Student: What stands out at this site on the target, a conserved repeat domain-containing protein from Bacteroidota?

Tutor: A tryptophan on one of its strands, which the binder meets through both side chains and backbone. Every structure here is computed, and each verdict on binding is a prediction drawn from a modeled interface.

Student: The target sequence is: MEVKADKSEMTADDTITFTVNVKNTGKVDGAEVVQLYVSDLKSSLPRPLKELKGFDKVFLKAGESKDVTITIDQSALSFFDPVKHDWVAEPGEFEVLVGSSSSDIRTTAKFTLR

The starting design, a 65-residue minibinder, is: RKFDSDKEMAREVAEIVGVDPDNFAYKANPLPENDATIISLYDFESGRQYTLGFDADGEVVELDQ

Structure prediction before any mutation:
Amino acid sequence: MEVKADKSEMTADDTITFTVNVKNTGKVDGAEVVQLYVSDLKSSLPRPLKELKGFDKVFLKAGESKDVTITIDQSALSFFDPVKHDWVAEPGEFEVLVGSSSSDIRTTAKFTLR
Amino acid sequence: RKFDSDKEMAREVAEIVGVDPDNFAYKANPLPENDATIISLYDFESGRQYTLGFDADGEVVELDQ
């Protein structure tokens, strides 16, 4: 499982698309699960270490590979600021973490919100 | 189980995680590729945040703290 982003920096009006290559290395056809988490590396307020921001399930024949795409925007990077009483996103460095579950992270990428 | 609105999804999140269903802020982020929705919830009482996913059928996908 590998993740690639279509850009390394995004602006407030932008989206970022992650492509996850998934391969069935087994001998049996089956569904494979992809979960994508985001971590805010320098949050000004407490945030969970990783937050679920995308997922998909794809069917793969034995030995088959497919690309799964997950697109997020600034809204997905936001947290609730109780002083402002609103959801806000702060510029900074983020990490995307991809795996089959929150405890099985297999690949990561970094990107920056400007 | 289909939901009629994002707010109904958020109320379901509140029930799952044990947050007062009348005392939270929420944000919904639809996933364009597969009709799933990510719900982010902030509990005004505790100050905690939660994020859950619902698939296209309305089933809960992931419980992360």

How do they meet?

Tutor: The binder's first two strands reach the target's Trp87 and Phe80, its second also lies against target residues Leu52 to Phe55, and the loop between them hydrogen-bonds to the target's Asp56 and Thr71. Each round mutates the baseline, meaning the best design so far.

Student: We begin with A36T, on the binder's second strand.

Tutor: Predicted binding is essentially unchanged. Threonine rests on the target's Phe55 just as alanine does, so the extra bulk seems to fit without adding much. Ala36 stays.

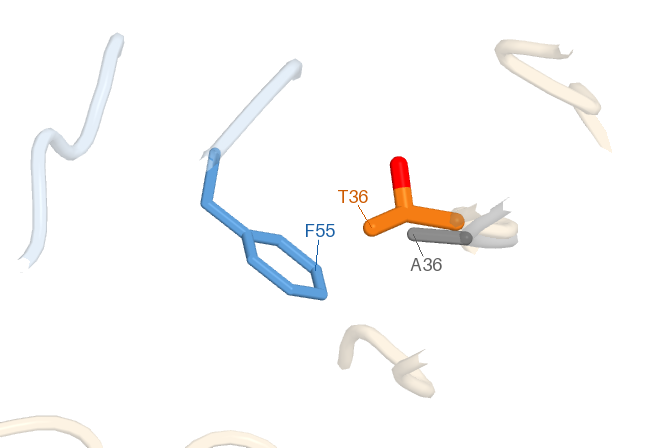
A36T beside the target's Phe55, with the old side chain gray, the new one orange and target residues blue. In every panel, a dashed line is a polar contact in that particular model; some don't hold up in repeat predictions, and the text doesn't count them.

Student: What about T51F, on the third strand?

Tutor: It is predicted to boost binding, and it joins the baseline. Threonine touches only the target's Leu52, whereas phenylalanine also reaches its Pro48, Glu51 and Lys53. The broad ring probably helps by covering the proline and the nonpolar stems of those charged side chains.

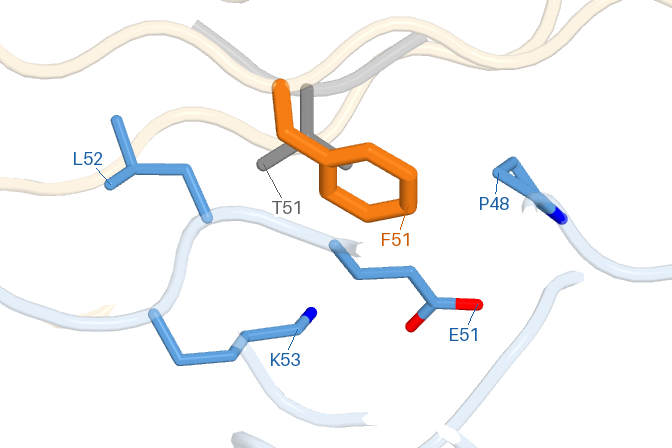
T51F with the target's Pro48, Glu51, Leu52 and Lys53.

Student: And N34M, in the loop between the first two strands?

Tutor: That is predicted to diminish binding sharply. The binder's Asn34 hydrogen-bonds to the target's Asp56 and the backbone of its Thr69. With methionine, no reliable complex emerges, plausibly because it lacks the amide that makes those bonds.

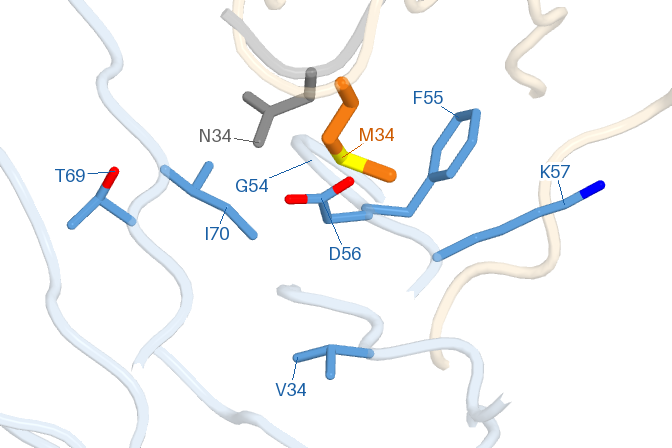
N34M laid onto the earlier design's pose, near the target's Phe55, Asp56 and Thr69.

Student: Next is Y42I, on the second strand.

Tutor: Predicted binding falls steeply. The binder's Tyr42 lies against the target's Phe80 and Pro82, and the isoleucine variant cannot be placed with confidence. A shorter, branched side chain presumably cannot replace a flat ring against those two rings.

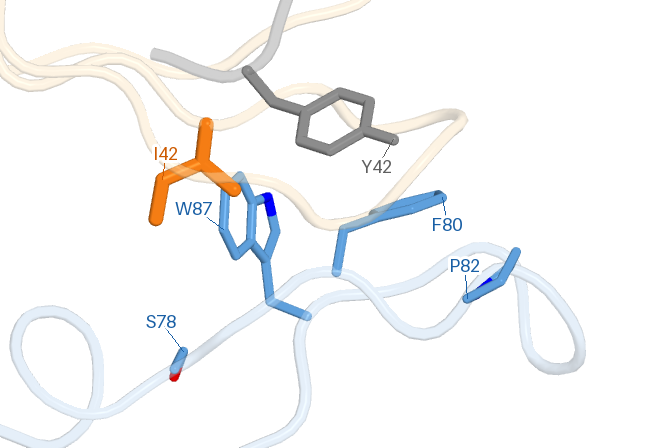
Y42I near the target's Phe80, Pro82 and Trp87.

Student: How does L31E fare, on the first strand?

Tutor: It is predicted to diminish binding. Glutamate keeps leucine's contact with the target's Gly54 and adds a hydrogen bond to the backbone of its Phe55. However, the binder's Asn34 loses its bond to the target's Asp56, so the gain may come at a neighbor's expense.

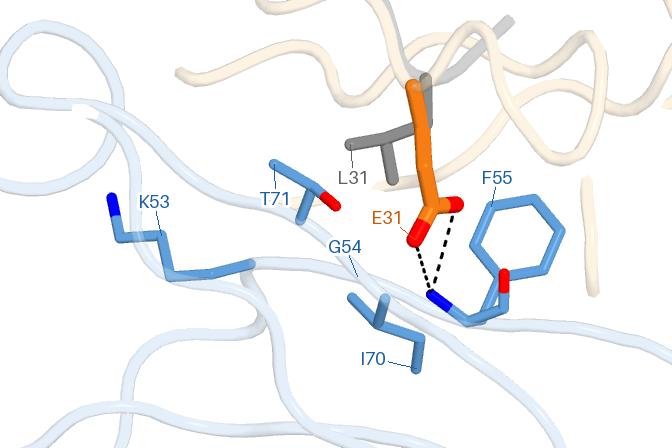
L31E with the target's Gly54 and Phe55.

Student: What does D64W do, near the binder's C-terminus?

Tutor: The predicted binding holds about level. Aspartate's backbone hydrogen bond to the target's Ser102 disappears, and tryptophan merely grazes that serine and the target's Tyr37. The large ring apparently finds little to rest on, and Asp64 remains.

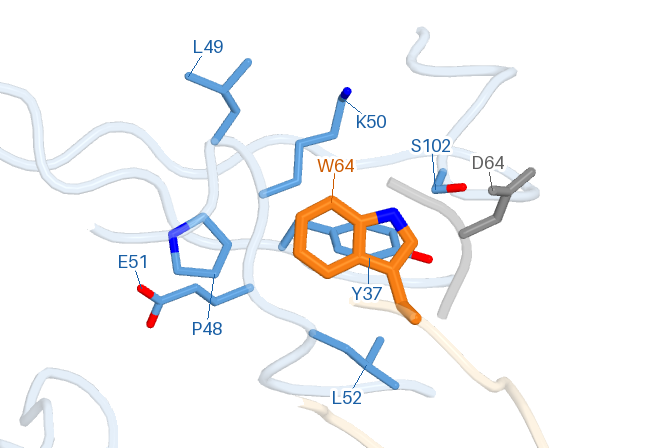
D64W near the target's Tyr37 and Ser102.

Student: Suppose we make L31W.

Tutor: Binding is predicted to diminish greatly. Tryptophan leaves the target's Gly54 for its Ile70, Thr71 and Ile72, while the binder's Asn34 loses its bond to the target's Thr69 backbone. Both replacements for Leu31 disturb that asparagine, which suggests leucine lets the loop sit properly.

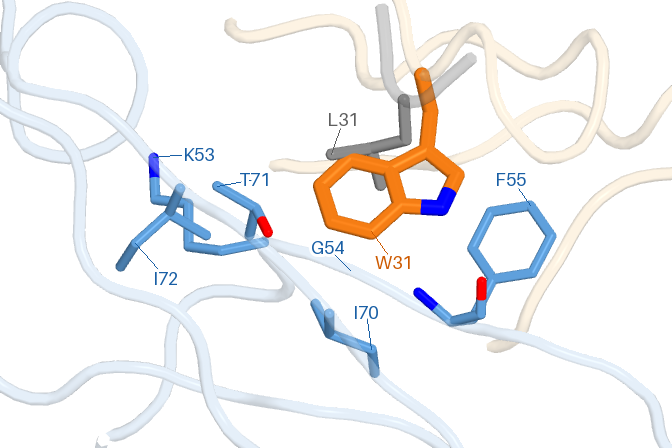
L31W with the target's Gly54, Ile70, Thr71 and Ile72.

Student: Then F51K?

Tutor: This mutation is predicted to diminish binding. Of the patch that phenylalanine covers, lysine touches only the target's Glu51, and it brings a positive charge close to the target's Lys53. Lost packing and repulsion probably both contribute, so Phe51 stays.

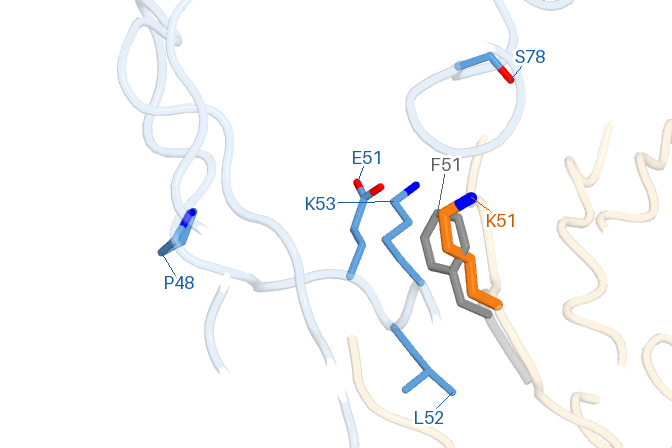
F51K with the target's Pro48, Glu51, Leu52 and Lys53.

Student: What happens with L63A, in the binder's tail?

Tutor: The prediction hardly moves. Leucine only brushes the target's Tyr37 and Leu52 in this baseline, and alanine makes no lasting contact, so there seems little to lose. Leu63 is retained.

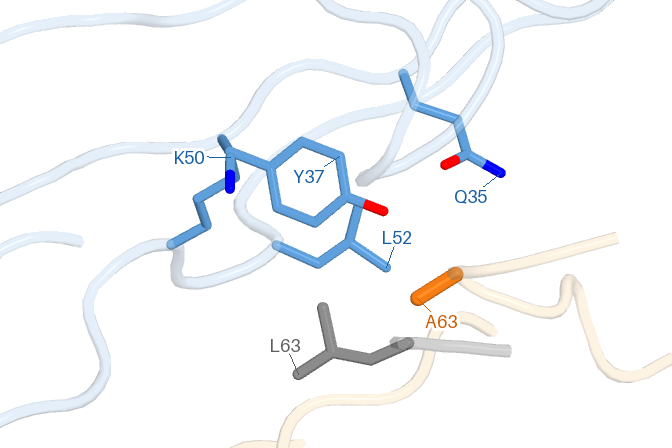
L63A near the target's Tyr37 and Leu52.

Student: And K27S, on the first strand?

Tutor: A large loss of binding is predicted. The binder's Lys27 hydrogen-bonds to the target's Ser75 and lies along its Trp87, and the serine variant has no dependable bound pose. Serine is likely too short to span those residues.

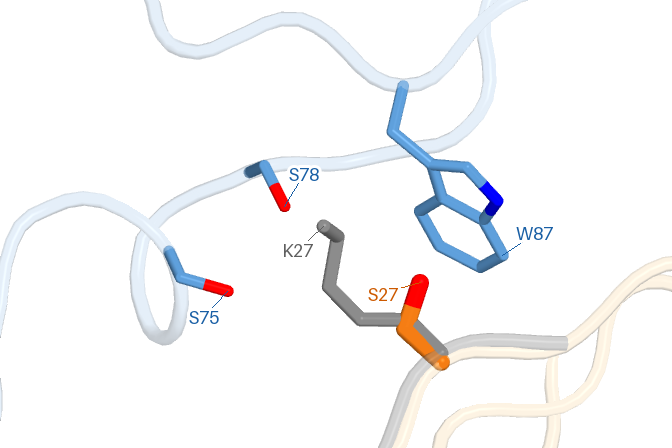
K27S laid onto the earlier design's pose, near the target's Ser75 and Trp87.

Student: How about N34G?

Tutor: It is predicted to diminish binding. Asparagine's bonds to the target's Asp56 and Thr69 vanish, and glycine holds no steady contact. The penalty is milder than with methionine, perhaps because glycine leaves no bulk to accommodate.

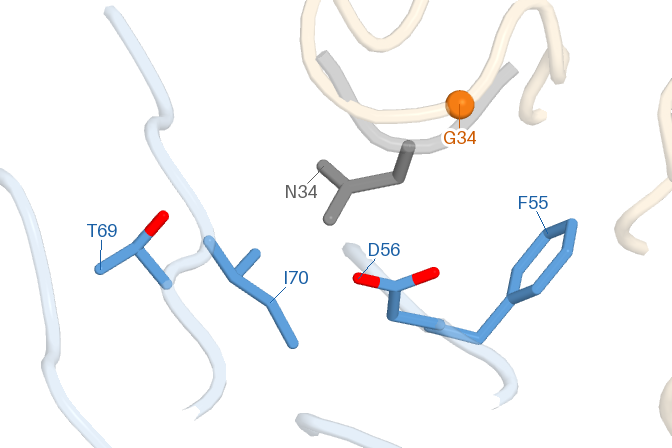
N34G near the target's Asp56 and Thr69.

Student: Now S40D, on the second strand.

Tutor: Predicted binding stays much the same. Aspartate keeps serine's contact with the target's Trp87 and forms a salt bridge with its Lys53. But the binder's Lys27 now sits near that same lysine, and the repulsion may offset the gain. Ser40 stays.

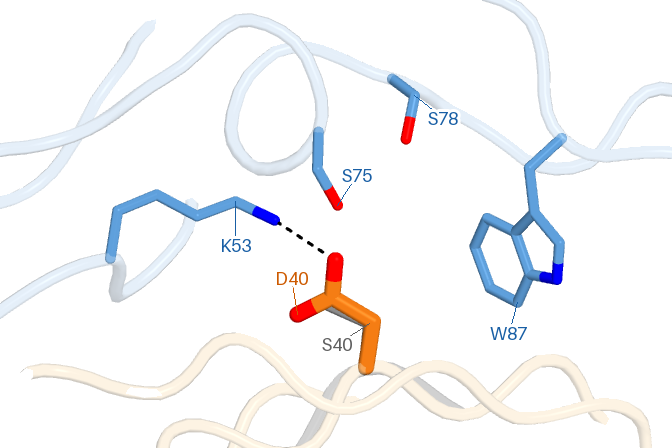
S40D with the target's Lys53 and Trp87.

Student: What of the charge reversal E33K?

Tutor: The reversal is predicted to diminish binding. In this baseline, glutamate only skims the target's Thr69 and Thr71. Lysine forms a salt bridge with the target's Asp56 and bonds to its Thr69 backbone, while the binder's Asn34 loses its packing on the first and its bond to the second. The lysine appears to compete for its neighbor's partners.

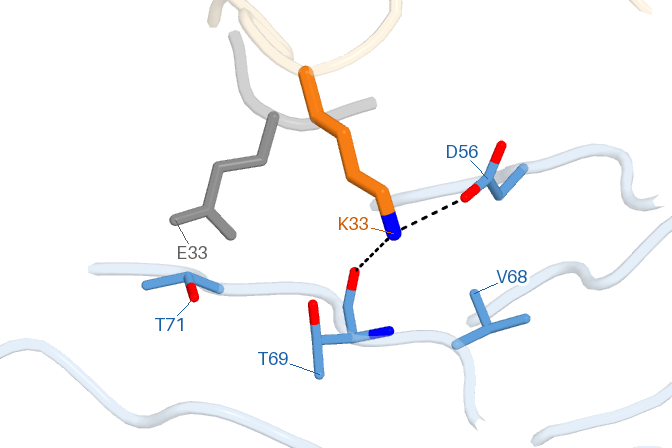
E33K with the target's Asp56, Thr69 and Thr71.

Student: And N34F?

Tutor: Here binding is predicted to diminish severely. Phenylalanine presses against the target's Asp56 and Ile70 but cannot make asparagine's side-chain hydrogen bonds. Taken with methionine and glycine, this suggests the spot needs a compact polar group and tolerates greasy bulk especially poorly.

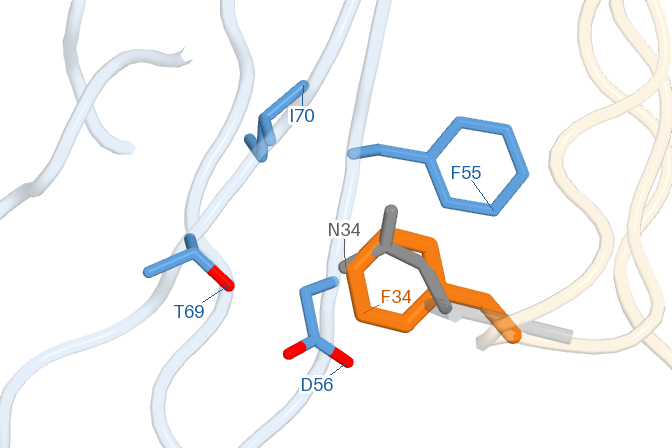
N34F with the target's Asp56, Thr69 and Ile70.

Student: What comes of E62F, in the tail?

Tutor: No real change in binding is predicted. Glutamate scarcely reaches the target's Tyr37, while phenylalanine settles against its Val33, Gln35, Leu52 and Phe55. The contacts do not explain why that brings no gain. The baseline keeps Glu62.

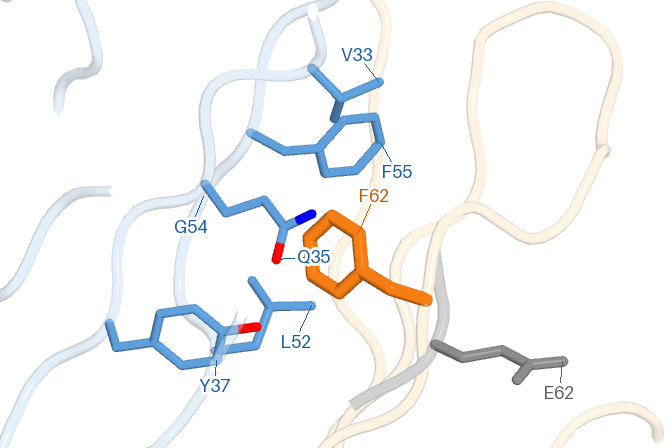
E62F with the target's Val33, Gln35, Tyr37, Leu52 and Phe55.

Student: How does Q49Y do, on the third strand?

Tutor: It is predicted to boost binding greatly, and it enters the baseline alongside T51F. Glutamine touches the target's Pro48. Tyrosine keeps that contact, adds packing on the target's Trp87 and hydrogen-bonds to the backbone of its Phe80. A ring tipped with a hydroxyl seems well suited to a nonpolar patch with a backbone partner in reach. Nearby, the binder's Lys27 trades its hydrogen bond to the target's Ser75 for packing.

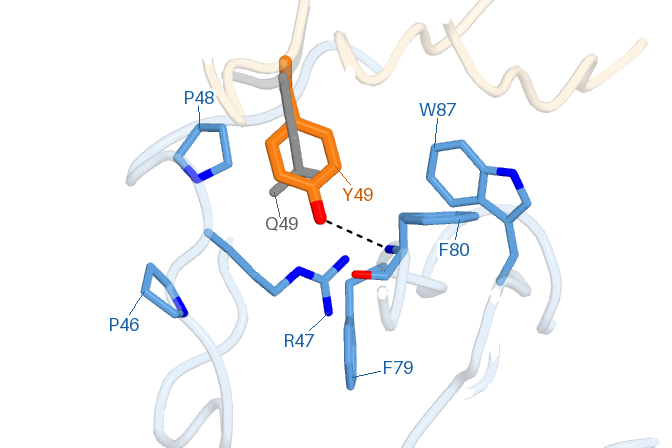
Q49Y with the target's Pro48, Phe80 and Trp87.

Student: Next, K27L.

Tutor: That is predicted to diminish binding drastically. Lysine lies against the target's Ser75 and Trp87, and leucine, like serine earlier, yields no credible pose. Since this baseline lacks lysine's hydrogen bond to that target serine, the side chain's length, flexibility or charge may matter more than the bond.

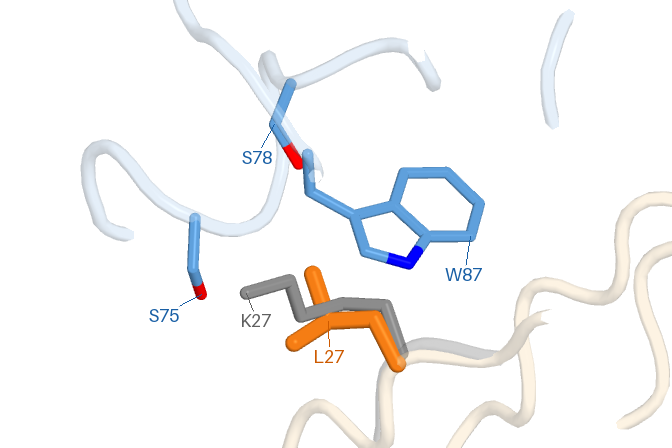
K27L laid onto the earlier design's pose, near the target's Ser75 and Trp87.

Student: What about V61L, in the tail?

Tutor: Predicted binding diminishes. Both side chains touch the target's Phe55, but with leucine the binder's Asp64 loses the target's Ser101 and Ser102, and the binder's Gln65 leaves the target's Leu52. The longer side chain may nudge the tail out of place.

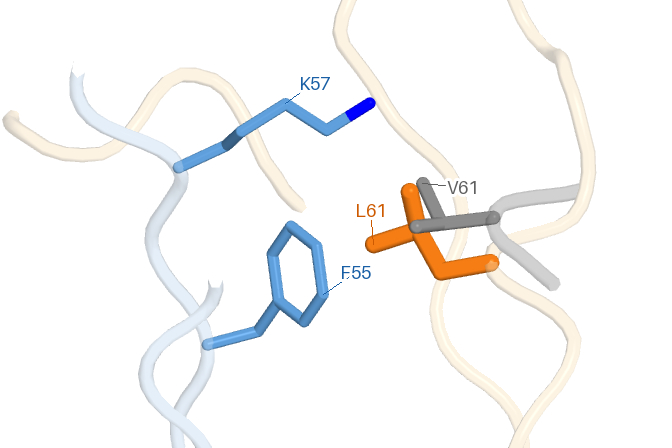
V61L with the target's Phe55 and Lys57.

Student: And P32K, just after the first strand?

Tutor: Binding is predicted to get a boost, so this mutation is carried forward. Proline has no stable target contact, whereas lysine rests on the target's Thr71. The binder's Leu31 also gains the target's Phe55, and its Glu33 gains the target's Thr69 and Ile70, although its Asn34 gives up the bond to that threonine's backbone. Either the new contact or release from proline's rigidity could be responsible.

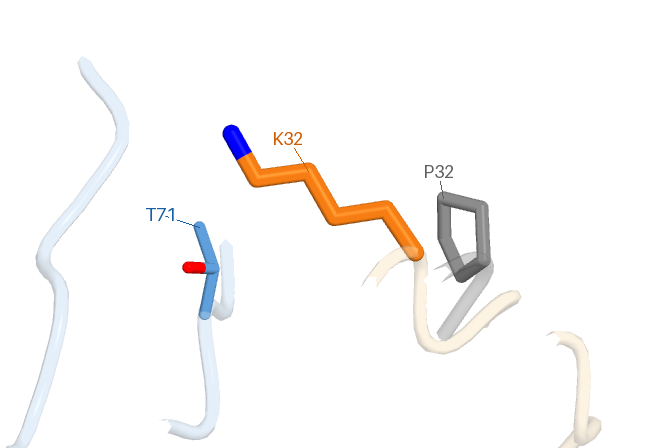
P32K beside the target's Thr71.

Student: Which design is best overall?

Tutor: The one combining T51F, Q49Y and P32K. It is predicted to bind far better than the start, with a confidently modeled interface.

Its sequence is: RKFDSDKEMAREVAEIVGVDPDNFAYKANPLKENDATIISLYDFESGRYYFLGFDADGEVVELDQ

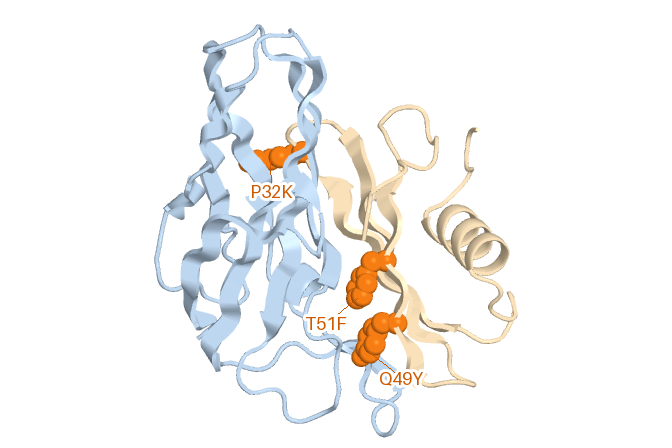
The final complex, with the target pale blue, the binder pale orange and the side chains that differ from the start as orange spheres.

Student: So what does this target want from a binder?

Tutor: The predictions favor aromatic rings over the target's Pro48, Phe80 and Trp87, supplied by the binder's Tyr42, Tyr49 and Phe51, with Tyr49 also bonding to the target backbone. They favor the binder's long Lys27 across the target's Ser75 and Trp87, and its compact, polar Asn34 at the target's Asp56. Around the target's Gly54 and Phe55, they prefer the binder's modestly sized Leu31 and Val61, and beside the target's Thr71 they prefer lysine to proline at binder position 32.

They argue against shortening the binder's Lys27, removing the ring at its position 42, putting nonpolar bulk at position 34, or placing lysine at position 51, near the target's Lys53. Binder positions 36, 40 and 62 to 64 tolerate the mutations tried without a predicted gain. New contacts alone are not enough, especially when they unsettle the binder's Asn34 without making up for it.